A tyrosine projects from a helix of the target, a bacterial RelE/ParE family toxin of a type II toxin-antitoxin system. The site runs from that ring along a largely nonpolar helical face to a pair of glutamates, with basic residues alongside. The binder is an antibody Fv. None of these designs has been made or tested, so structures and binding effects alike are computed.

Target sequence: MTYQIEYTESAIDDIAYFKKYERVLIVTAIEEQLTYEPIREVRNRKPMGANALARWEVRVGKYRIFYDVEVLDRVVLIKAVGWKAHNTLYIRGKEYPL

Starting design: VH: QVQLVQSGAEVKKPGASVKVSCKAFGYNFRYSIIHWVRQAPGQGLEWVGWISAKFGESNYAQKFQGRVTMTRDTSISTAYMELSRLRSDDTAVYYCARFNPSVLNLDIWGQGTMVTVSS VL: DIQMTQSPSSVSASVGDRVTIACRASESVGSYLNWYQQRPGKAPQLLIYAASSLQSGVPSRFSGSGSGTDFTLTINSLQPEDFATYYCQQSDSFPLTFGGGTKLEIK

Here is the predicted structure of the unmutated complex.
């Protein structure tokens, strides 16, 4: 059983900030990793705490993808996409405090 | 078992073209990103480029722009690299490797294809 | 492009020895540094990723360390199968670039 991947308007804007090759890597990883078992906790994919960008995070190298899952409707909603440098999250080039 | 199997060795004359295939087994090729890396005899590893199986998008090292074309056929889980206007310094083993986007590494490598360019 | 410099270019060692191999990047790559082992006549194999994480199936005598620009691969208690060439490779940015390699030879 597969999940449908959907993006918020904000997430689309976040992805558009990246270079074309980065967008290909990010979207490929989202589809490869979140189409099946998006709520399975593994090394690079874990639930987030309160007041987070989303309920889940998946790590793709330096990139960070934040998503919610609607299990009954089988939808993964991508909420934000950024990257980490020196333990700091950036979204569209701006520091985002967690 | 996950593996990449490449086409056999090729001997070419200068000015010719070569097309190397890389067939994937044991995983979903449609989400695959395949990198090509070459190694001249006695030398180190040199990145040539990559192709996305899903999008057909490719990115080449500047050195190969205009001479390399990467394609794929998802129906047979196969990636291709074609190098044209061959010169003797293109003599190398050409590897395909699966890119793992989660950690940004090359985790599965094909066995390599020797391409010899000699007059 | 990020240039990767490995040292030494070769090293002779005996079974049981401890060996360290250095890799330096021309600019920071964070922790996005991989190590590959290539035995003679064979394809490279992933050894360490993300600077210090061992790939599945890799013996614990291998370890990696470093961040930013300076990285080290350490092999404790060399075994006969460890005599090979080792490459570092940065994956922080494209084009991906490899170090020149370090050939580990039996003394």
């Amino acid at each position: 059983m597969t999940y449908q991947i959907e993006y918020t308007e904000s997430a689309i804007d976040d992805i558009a900030y990246f270079k074309k090759y980065e967008r290909v890597l990010i979207v490929t990883a989202i589809e490869e990793q979140l189409t099946y078992e998006p709520i399975r906790e593994v090394r690079n994919r874990k639930p987030m705490g309160a007041n987070a960008l989303a309920r889940w995070e998946v790590r793709v190298g330096k990139y960070r993808i934040f998503y919610d899952v609607e299990v009954l409707d089988r939808v993964v909603l991508i909420k934000a996409v950024g990257w980490k440098a020196h333990n700091t999250l950036y979204i569209r080039g701006k520091e985002y405090p967690l | 078992q996950v593996q990449l199997v490449q086409s056999g060795a090729e001997v070419k004359k200068p000015g010719a073209s070569v097309k190397v295939s890389c067939k994937a087994f044991g995983y979903n090729f449609r989400y695959s990103i395949i990198h090509w890396v070459r190694q001249a005899p006695g030398q180190g590893l040199e990145w040539v480029g990559w192709i996305s199986a899903k999008f057909g998008e490719s990115n080449y090292a500047q050195k190969f722009q205009g001479r390399v074309t990467m394609t794929r056929d998802t129906s047979i889980s196969t990636a291709y690299m074609e190098l044209s206007r061959l010169r003797s310094d293109d003599t190398a083993v050409y590897y395909c490797a699966r890119f793992n986007p989660s950690v940004l590494n090359l985790d599965i490598w094909g066995q390599g294809t020797m391409v010899t360019v000699s007059s | 492009d990020i240039q990767m410099t490995q040292s030494p270019s070769s090293v002779s060692a005996s079974v049981g020895d401890r060996v360290t191999i250095a890799c330096r990047a021309s600019e920071s790559v964070g922790s996005y540094l991989n190590w590959y082992q290539q035995r003679p006549g064979k394809a490279p194999q992933l050894l360490i990723y993300a600077a210090s994480s061992l790939q599945s199936g890799v013996p614990s005598r291998f370890s990696g360390s470093g961040s930013g620009t300076d990285f080290t691969l350490t092999i404790n208690s060399l075994q006969p199968e460890d005599f090979a060439t080792y490459y570092c490779q940065q994956s922080d940015s494209f084009p991906l670039t490899f170090g020149g390699g370090t050939k580990l030879e039996i003394k």

Binder residues carry H: or L: for the heavy or light chain, and target residues have no prefix. Numbering is sequential along each chain and follows no antibody scheme. At the start, CDR-H1 and CDR-H2 cover the helix from Lys20 to Glu32, CDR-H3 reaches across to Gly61, and the light chain meets Tyr21, Arg43 and Lys62. Each design is compared with its parent, the best design so far.

## Design 1: H:Tyr31

With arginine in place of H:Tyr31, the predicted interaction with the target is weakened. The CDR-H1 tyrosine lies against Glu31 and Glu32, whereas arginine has no well-defined position. A complementary charge apparently cannot replace the ring's packing, and the tyrosine stays.

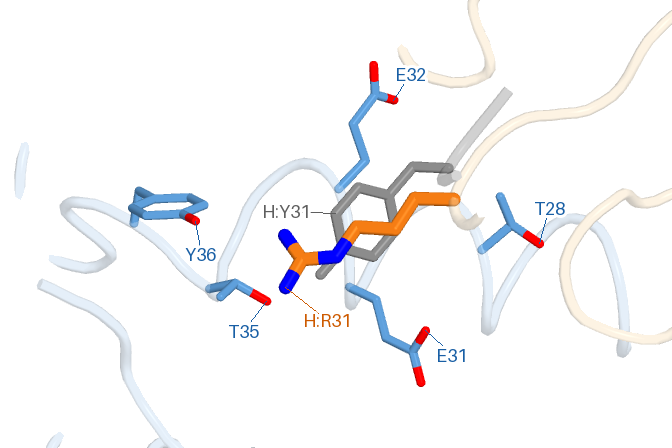
Arginine (orange) in place of H:Tyr31 (gray), with target residues including Glu31 and Glu32 in blue. Here and below, any dashes link polar atoms that lie close in one sampled model; the discussion ignores those that don't recur across predictions.

## Design 2: H:Val103

With aspartate in place of H:Val103, predicted binding rises. The valine in CDR-H3 only grazes Gly61, while aspartate forms a salt bridge with Arg43. The gain probably comes from giving a nearly idle position a charged partner. This becomes the parent.

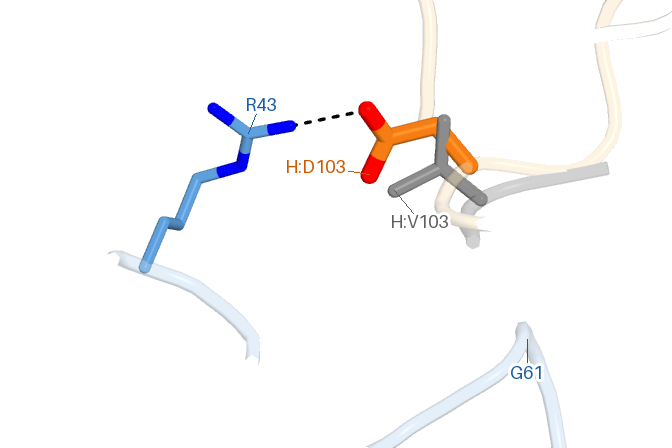
Aspartate in place of H:Val103, with Arg43 and Gly61.

## Design 3: H:Phe99 and H:Ser102

Leucine in place of H:Phe99, with glutamate in place of H:Ser102: probably a better binder, by prediction. Leucine gives up most of the ring's contact with Leu25. Glutamate trades serine's hydrogen bonds to Gln33 and Asn44 for packing on Arg43 and Asn44 and a salt bridge to Arg43, keeping the backbone bond to Gly61. Nearby, H:Ile33 leaves Thr28, and H:Pro101 leaves Ala29 but bonds to the Gly61 backbone. Neither change can take sole credit, and both are carried forward.

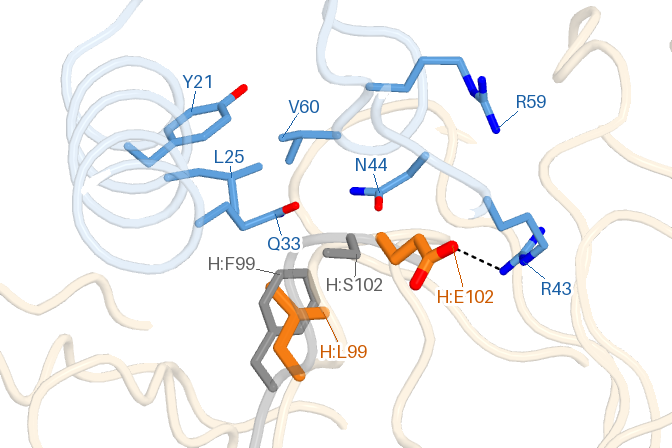
Leucine in place of H:Phe99 and glutamate in place of H:Ser102, with Leu25, Arg43 and Asn44.

## Design 4: H:Tyr31

With lysine in place of H:Tyr31, the computed affinity moves sharply downward. In this parent the ring covers Thr28, Glu31 and Glu32, and lysine, like arginine, cannot be placed reliably. This patch seems to suit a broad, rigid surface better than a flexible cation. The parent stands.

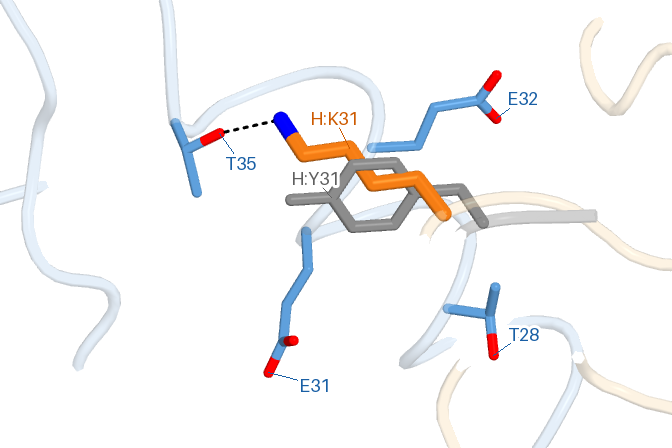
Lysine in place of H:Tyr31, with Thr28, Glu31 and Glu32.

## Design 5: H:Lys54 and H:Pro101

With leucine in place of both H:Lys54 and H:Pro101, the modelled grip on the target tightens. H:Leu54 still rests on Glu31, without the salt bridge. Where proline made a backbone bond to Gly61, H:Leu101 lies against Thr28, Ala29 and Glu32 and bonds through its backbone to Gln33. H:Ile33 also regains Thr28. Fuller coverage of the helix is a plausible cause, though the changes come together. Both are kept.

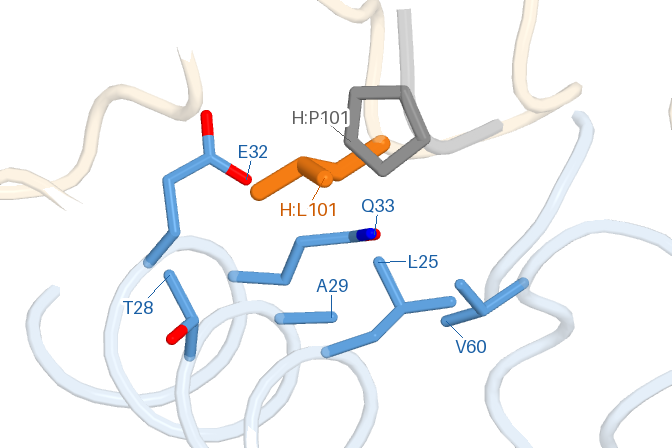
Leucine in place of H:Pro101, with Thr28, Ala29, Glu32 and Gln33.

## Design 6: H:Leu104 and L:Tyr32

For glutamate in place of H:Leu104 and tryptophan in place of L:Tyr32, the predicted effect on binding is neutral. Glutamate loses leucine's contact with Val60 but adds a salt bridge and a hydrogen bond to Lys62, while tryptophan covers Gly61 and Lys62 as tyrosine does. H:Leu101 lets go of Glu32 and Gln33, which may offset the new bonds. Neither change is kept.

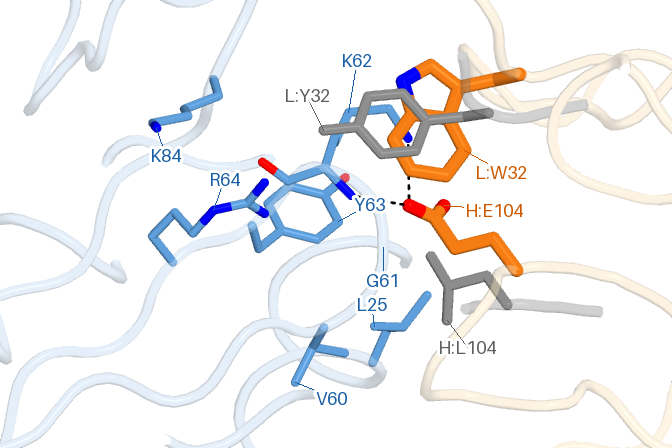
Glutamate in place of H:Leu104 and tryptophan in place of L:Tyr32, with Val60, Gly61 and Lys62.

## Design 7: L:Asp92

In the variant with serine in place of L:Asp92, the predicted interaction is preserved. This CDR-L3 position loses its salt bridge to Lys62 but retains its backbone hydrogen bond there, so the charge pair seems to be worth little. The parent keeps aspartate.

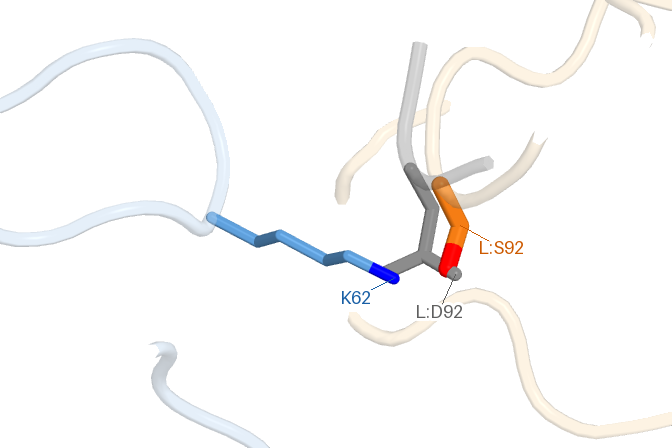
Serine in place of L:Asp92, with Lys62.

## Design 8: H:Asn28 and H:Leu54

With methionine in place of H:Asn28 and lysine in place of H:Leu54, computed binding stays level. Methionine settles against Tyr36, which asparagine scarcely reaches, and lysine restores the Glu31 salt bridge. This hints that H:Leu101 drove the gain in design 5, although the methionine clouds the comparison. The parent is unchanged.

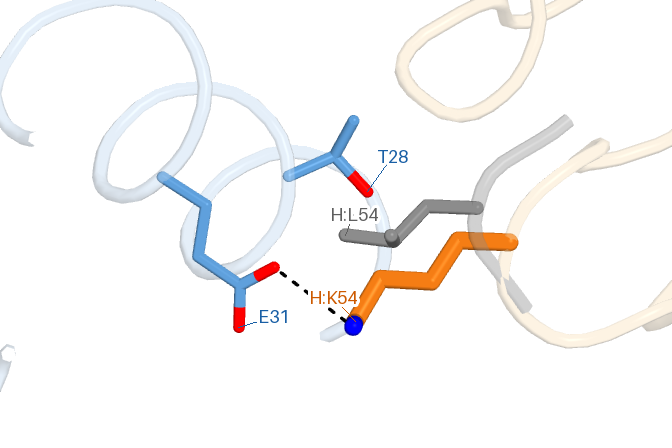
Lysine in place of H:Leu54, with Thr28 and Glu31.

## Design 9: H:Glu102 and L:Asp92

Histidine in place of H:Glu102, with tryptophan in place of L:Asp92: probably neutral for predicted binding. The salt bridges these positions make to Arg43 and Lys62 go, but their backbone bonds survive. Histidine contacts Gln33 and Asn44, and tryptophan lies on Lys62 and Ala85, so packing may make up the difference. Neither is carried forward.

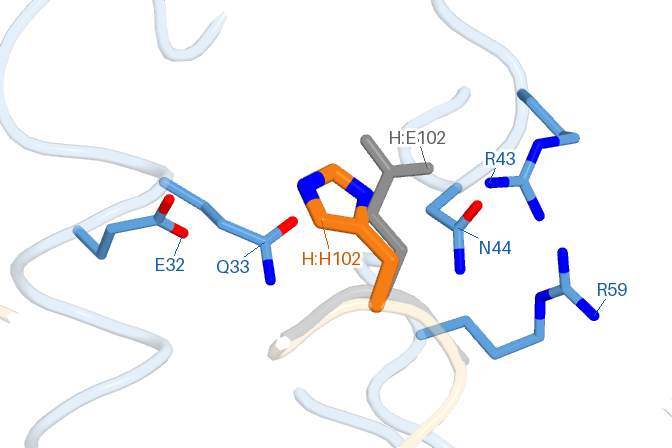
Histidine in place of H:Glu102, with Gln33, Arg43 and Asn44.

## Design 10: H:Asn28 and H:Trp50

With isoleucine in place of both H:Asn28 and H:Trp50, the expected affinity hardly moves. Neither isoleucine holds a lasting contact, so the CDR-H2 tryptophan's packing on Tyr21 and Val24 is lost along with asparagine's brush with Tyr36. The contacts do not explain why this costs so little. The parent stands.

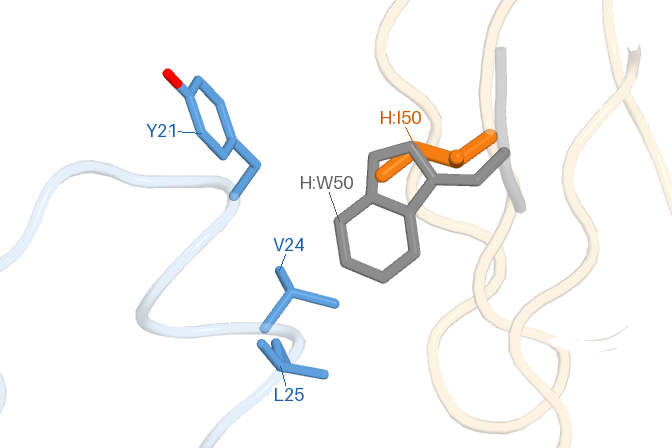
Isoleucine in place of H:Trp50, with Tyr21, Val24 and Leu25.

## Design 11: H:Leu101

With isoleucine in place of H:Leu101, the modelled grip neither tightens nor loosens. Isoleucine keeps Thr28 and Ala29 and picks up Leu25, while dropping Glu32 and the bond to Gln33. Other contacts shift in both directions. Either branched side chain appears to fit this face of the helix, and leucine is retained.

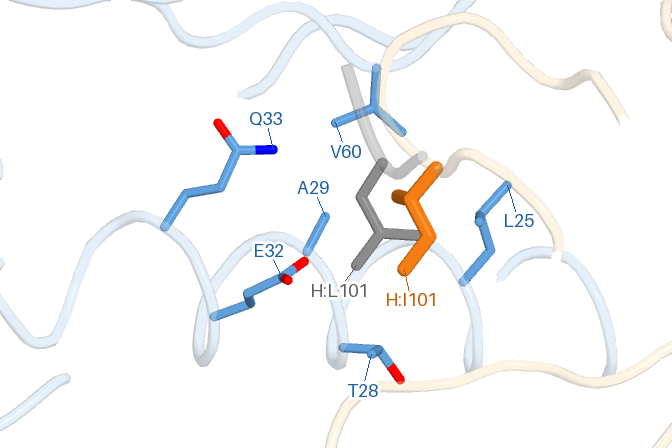
Isoleucine in place of H:Leu101, with Leu25, Thr28, Ala29 and Glu32.

## Design 12: H:Asn28 and L:Ser28

For threonine in place of both H:Asn28 and L:Ser28, the computed verdict is neutral. The heavy-chain position loses its faint touch on Tyr36, and the light-chain position skims His86 as before. Both seem too peripheral to matter much, and neither change is kept.

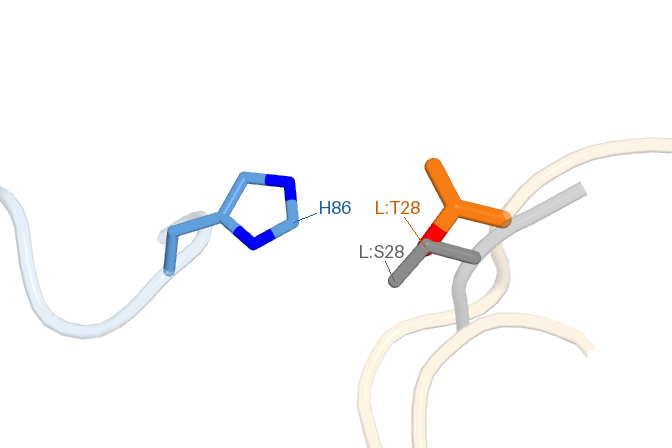
Threonine in place of L:Ser28, with His86.

## Design 13: H:Glu102 and L:Asp92

In the variant with threonine in place of H:Glu102 and glycine in place of L:Asp92, the predicted interaction is preserved. Both positions again lose their salt bridges, now with no large side chain to compensate. Contact with Asn44 and the backbone bonds to Gly61 and Lys62 persist, suggesting that these matter more than the charges. The parent stays.

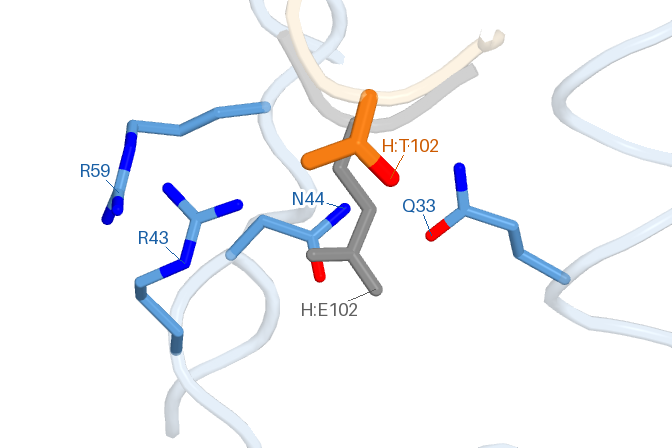
Threonine in place of H:Glu102, with Arg43 and Asn44.

## Design 14: H:Leu101 and H:Asp103

With glutamine in place of H:Leu101 and glycine in place of H:Asp103, predicted binding falls steeply. Glutamine hydrogen-bonds to Glu32 and the Ala29 backbone, but of leucine's packing it retains only Ala29. Glycine abandons the salt bridges that aspartate now makes to Arg43 and Arg59, and may also loosen the loop. Either change or both could be responsible, and both are dropped.

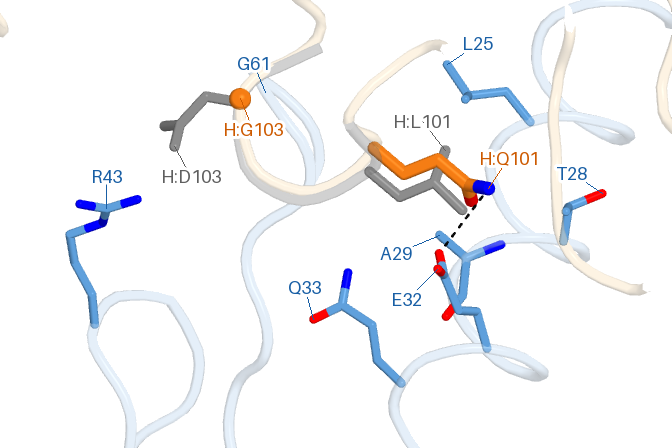
Glutamine in place of H:Leu101 and glycine in place of H:Asp103, with Ala29, Glu32 and Arg43.

## Design 15: H:Ser52

Histidine in place of H:Ser52: probably a worse binder, as modelled. The CDR-H2 serine hardly reaches Val24 and Thr28, whereas histidine presses on both and hydrogen-bonds to Thr28. However, H:Ile33 loses Leu25 and Thr28, and H:Phe55 loses Val27. The ring seems to crowd its neighbours off the helix, and serine stays.

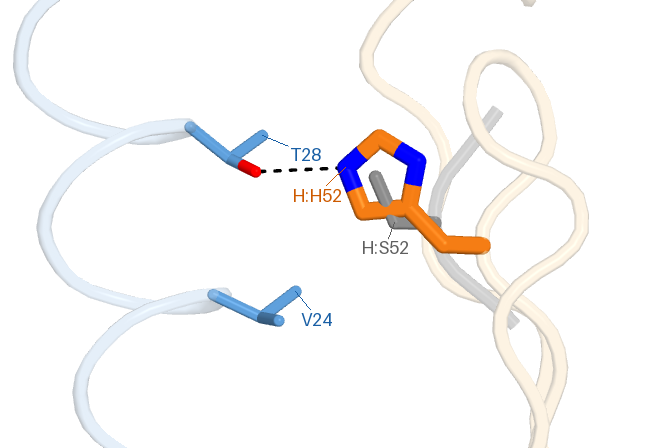
Histidine in place of H:Ser52, with Val24 and Thr28.

## Design 16: L:Phe94

With tryptophan in place of L:Phe94, the computed affinity does not appreciably move. The larger ring still meets Tyr21 but lacks phenylalanine's contact with Leu25 and its backbone bond to Tyr21. Extra bulk in this part of CDR-L3 appears to buy nothing, and the parent stands.

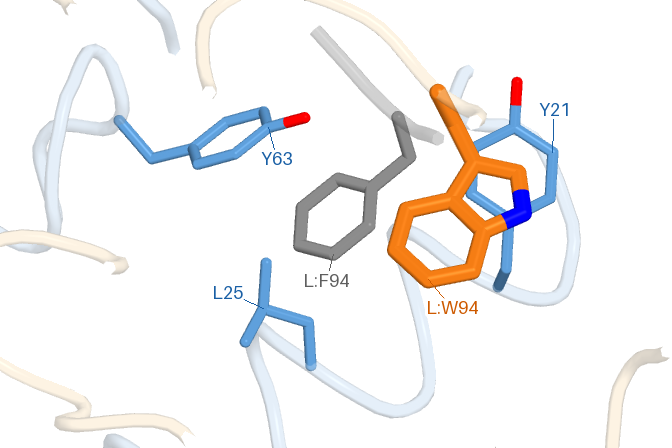
Tryptophan in place of L:Phe94, with Tyr21, Leu25 and Tyr63.

## Design 17: L:Phe94

With leucine in place of L:Phe94, the predicted grip tightens. Like tryptophan, leucine keeps only the packing on Tyr21, so its own contacts do not explain the gain. Around it, H:His35 gains a hydrogen bond to Tyr21, H:Tyr31 reaches Thr28, and H:Ile33 exchanges Thr28 for Val24, while H:Leu101 releases Glu32 and Gln33. A smaller side chain may let the helix seat better against the heavy chain. This becomes the parent.

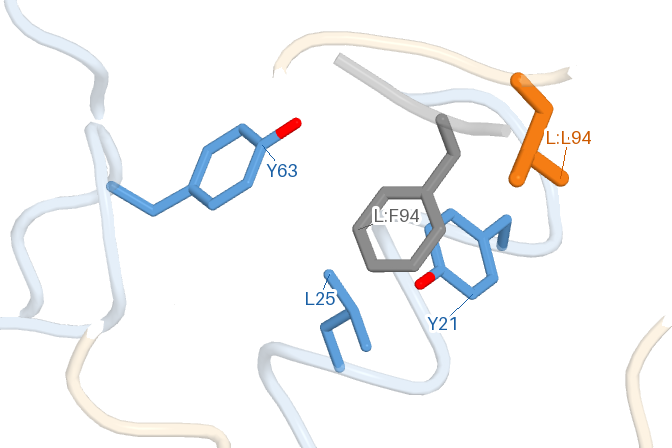
Leucine in place of L:Phe94, with Tyr21, Leu25 and Tyr63.

## Design 18: L:Asp92

For glutamate in place of L:Asp92, the predicted effect is neutral. The longer acid keeps the Lys62 salt bridge and exchanges the backbone bond for packing on that lysine, apparently an even trade. Aspartate is retained.

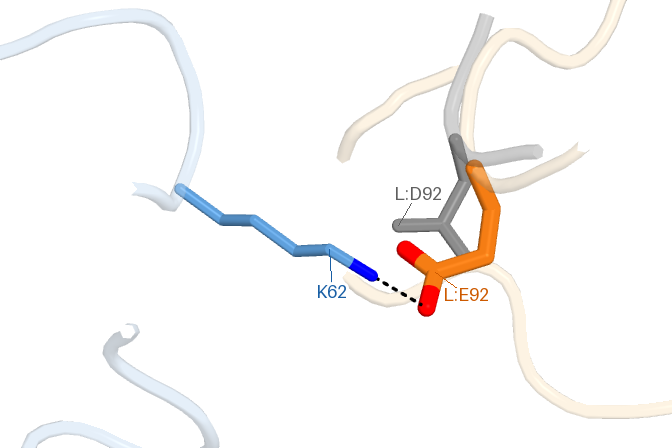
Glutamate in place of L:Asp92, with Lys62.

## The resulting interface

The best of the series is design 17, predicted to bind far better than the start, with a confidently modelled interface. It differs from the start by H:Leu54, H:Leu99, H:Leu101, H:Glu102, H:Asp103 and L:Leu94.

Final design: VH: QVQLVQSGAEVKKPGASVKVSCKAFGYNFRYSIIHWVRQAPGQGLEWVGWISALFGESNYAQKFQGRVTMTRDTSISTAYMELSRLRSDDTAVYYCARLNLEDLNLDIWGQGTMVTVSS VL: DIQMTQSPSSVSASVGDRVTIACRASESVGSYLNWYQQRPGKAPQLLIYAASSLQSGVPSRFSGSGSGTDFTLTINSLQPEDFATYYCQQSDSLPLTFGGGTKLEIK

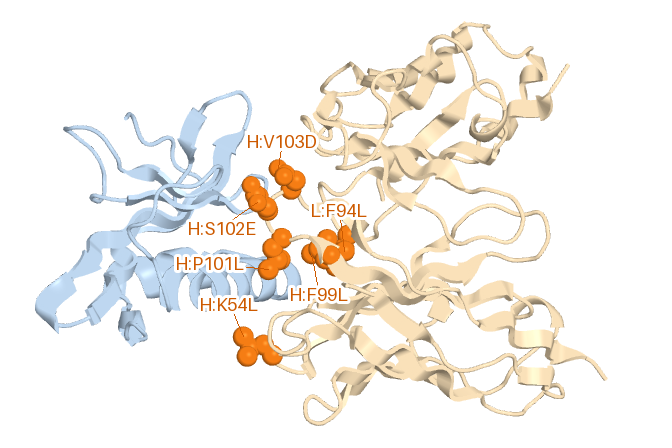
The final complex, with the target pale blue, the binder pale orange and the side chains that differ from the start as orange spheres.

Along the helix, the predictions favor packing side chains of well-matched size: tyrosine at H:31 over Thr28, Glu31 and Glu32, leucine or isoleucine at H:101 against Thr28 and Ala29, and leucine in preference to a large ring at L:94 beside Tyr21. H:Ile33, H:His35, H:Trp50 and H:Phe55 complete this surface, though the tryptophan appears replaceable, and H:Glu57 pairs with Lys20.

On the basic side, they favor aspartate at H:103, facing Arg43 and Arg59. H:102 and L:92 accept varied side chains, usually with their backbone bonds to Gly61 and Lys62 intact, and their salt bridges appear optional. The predictions argue against a flexible cation at H:31, a bulky residue such as histidine at H:52, and combining a polar side chain at H:101 with loss of the acid at H:103.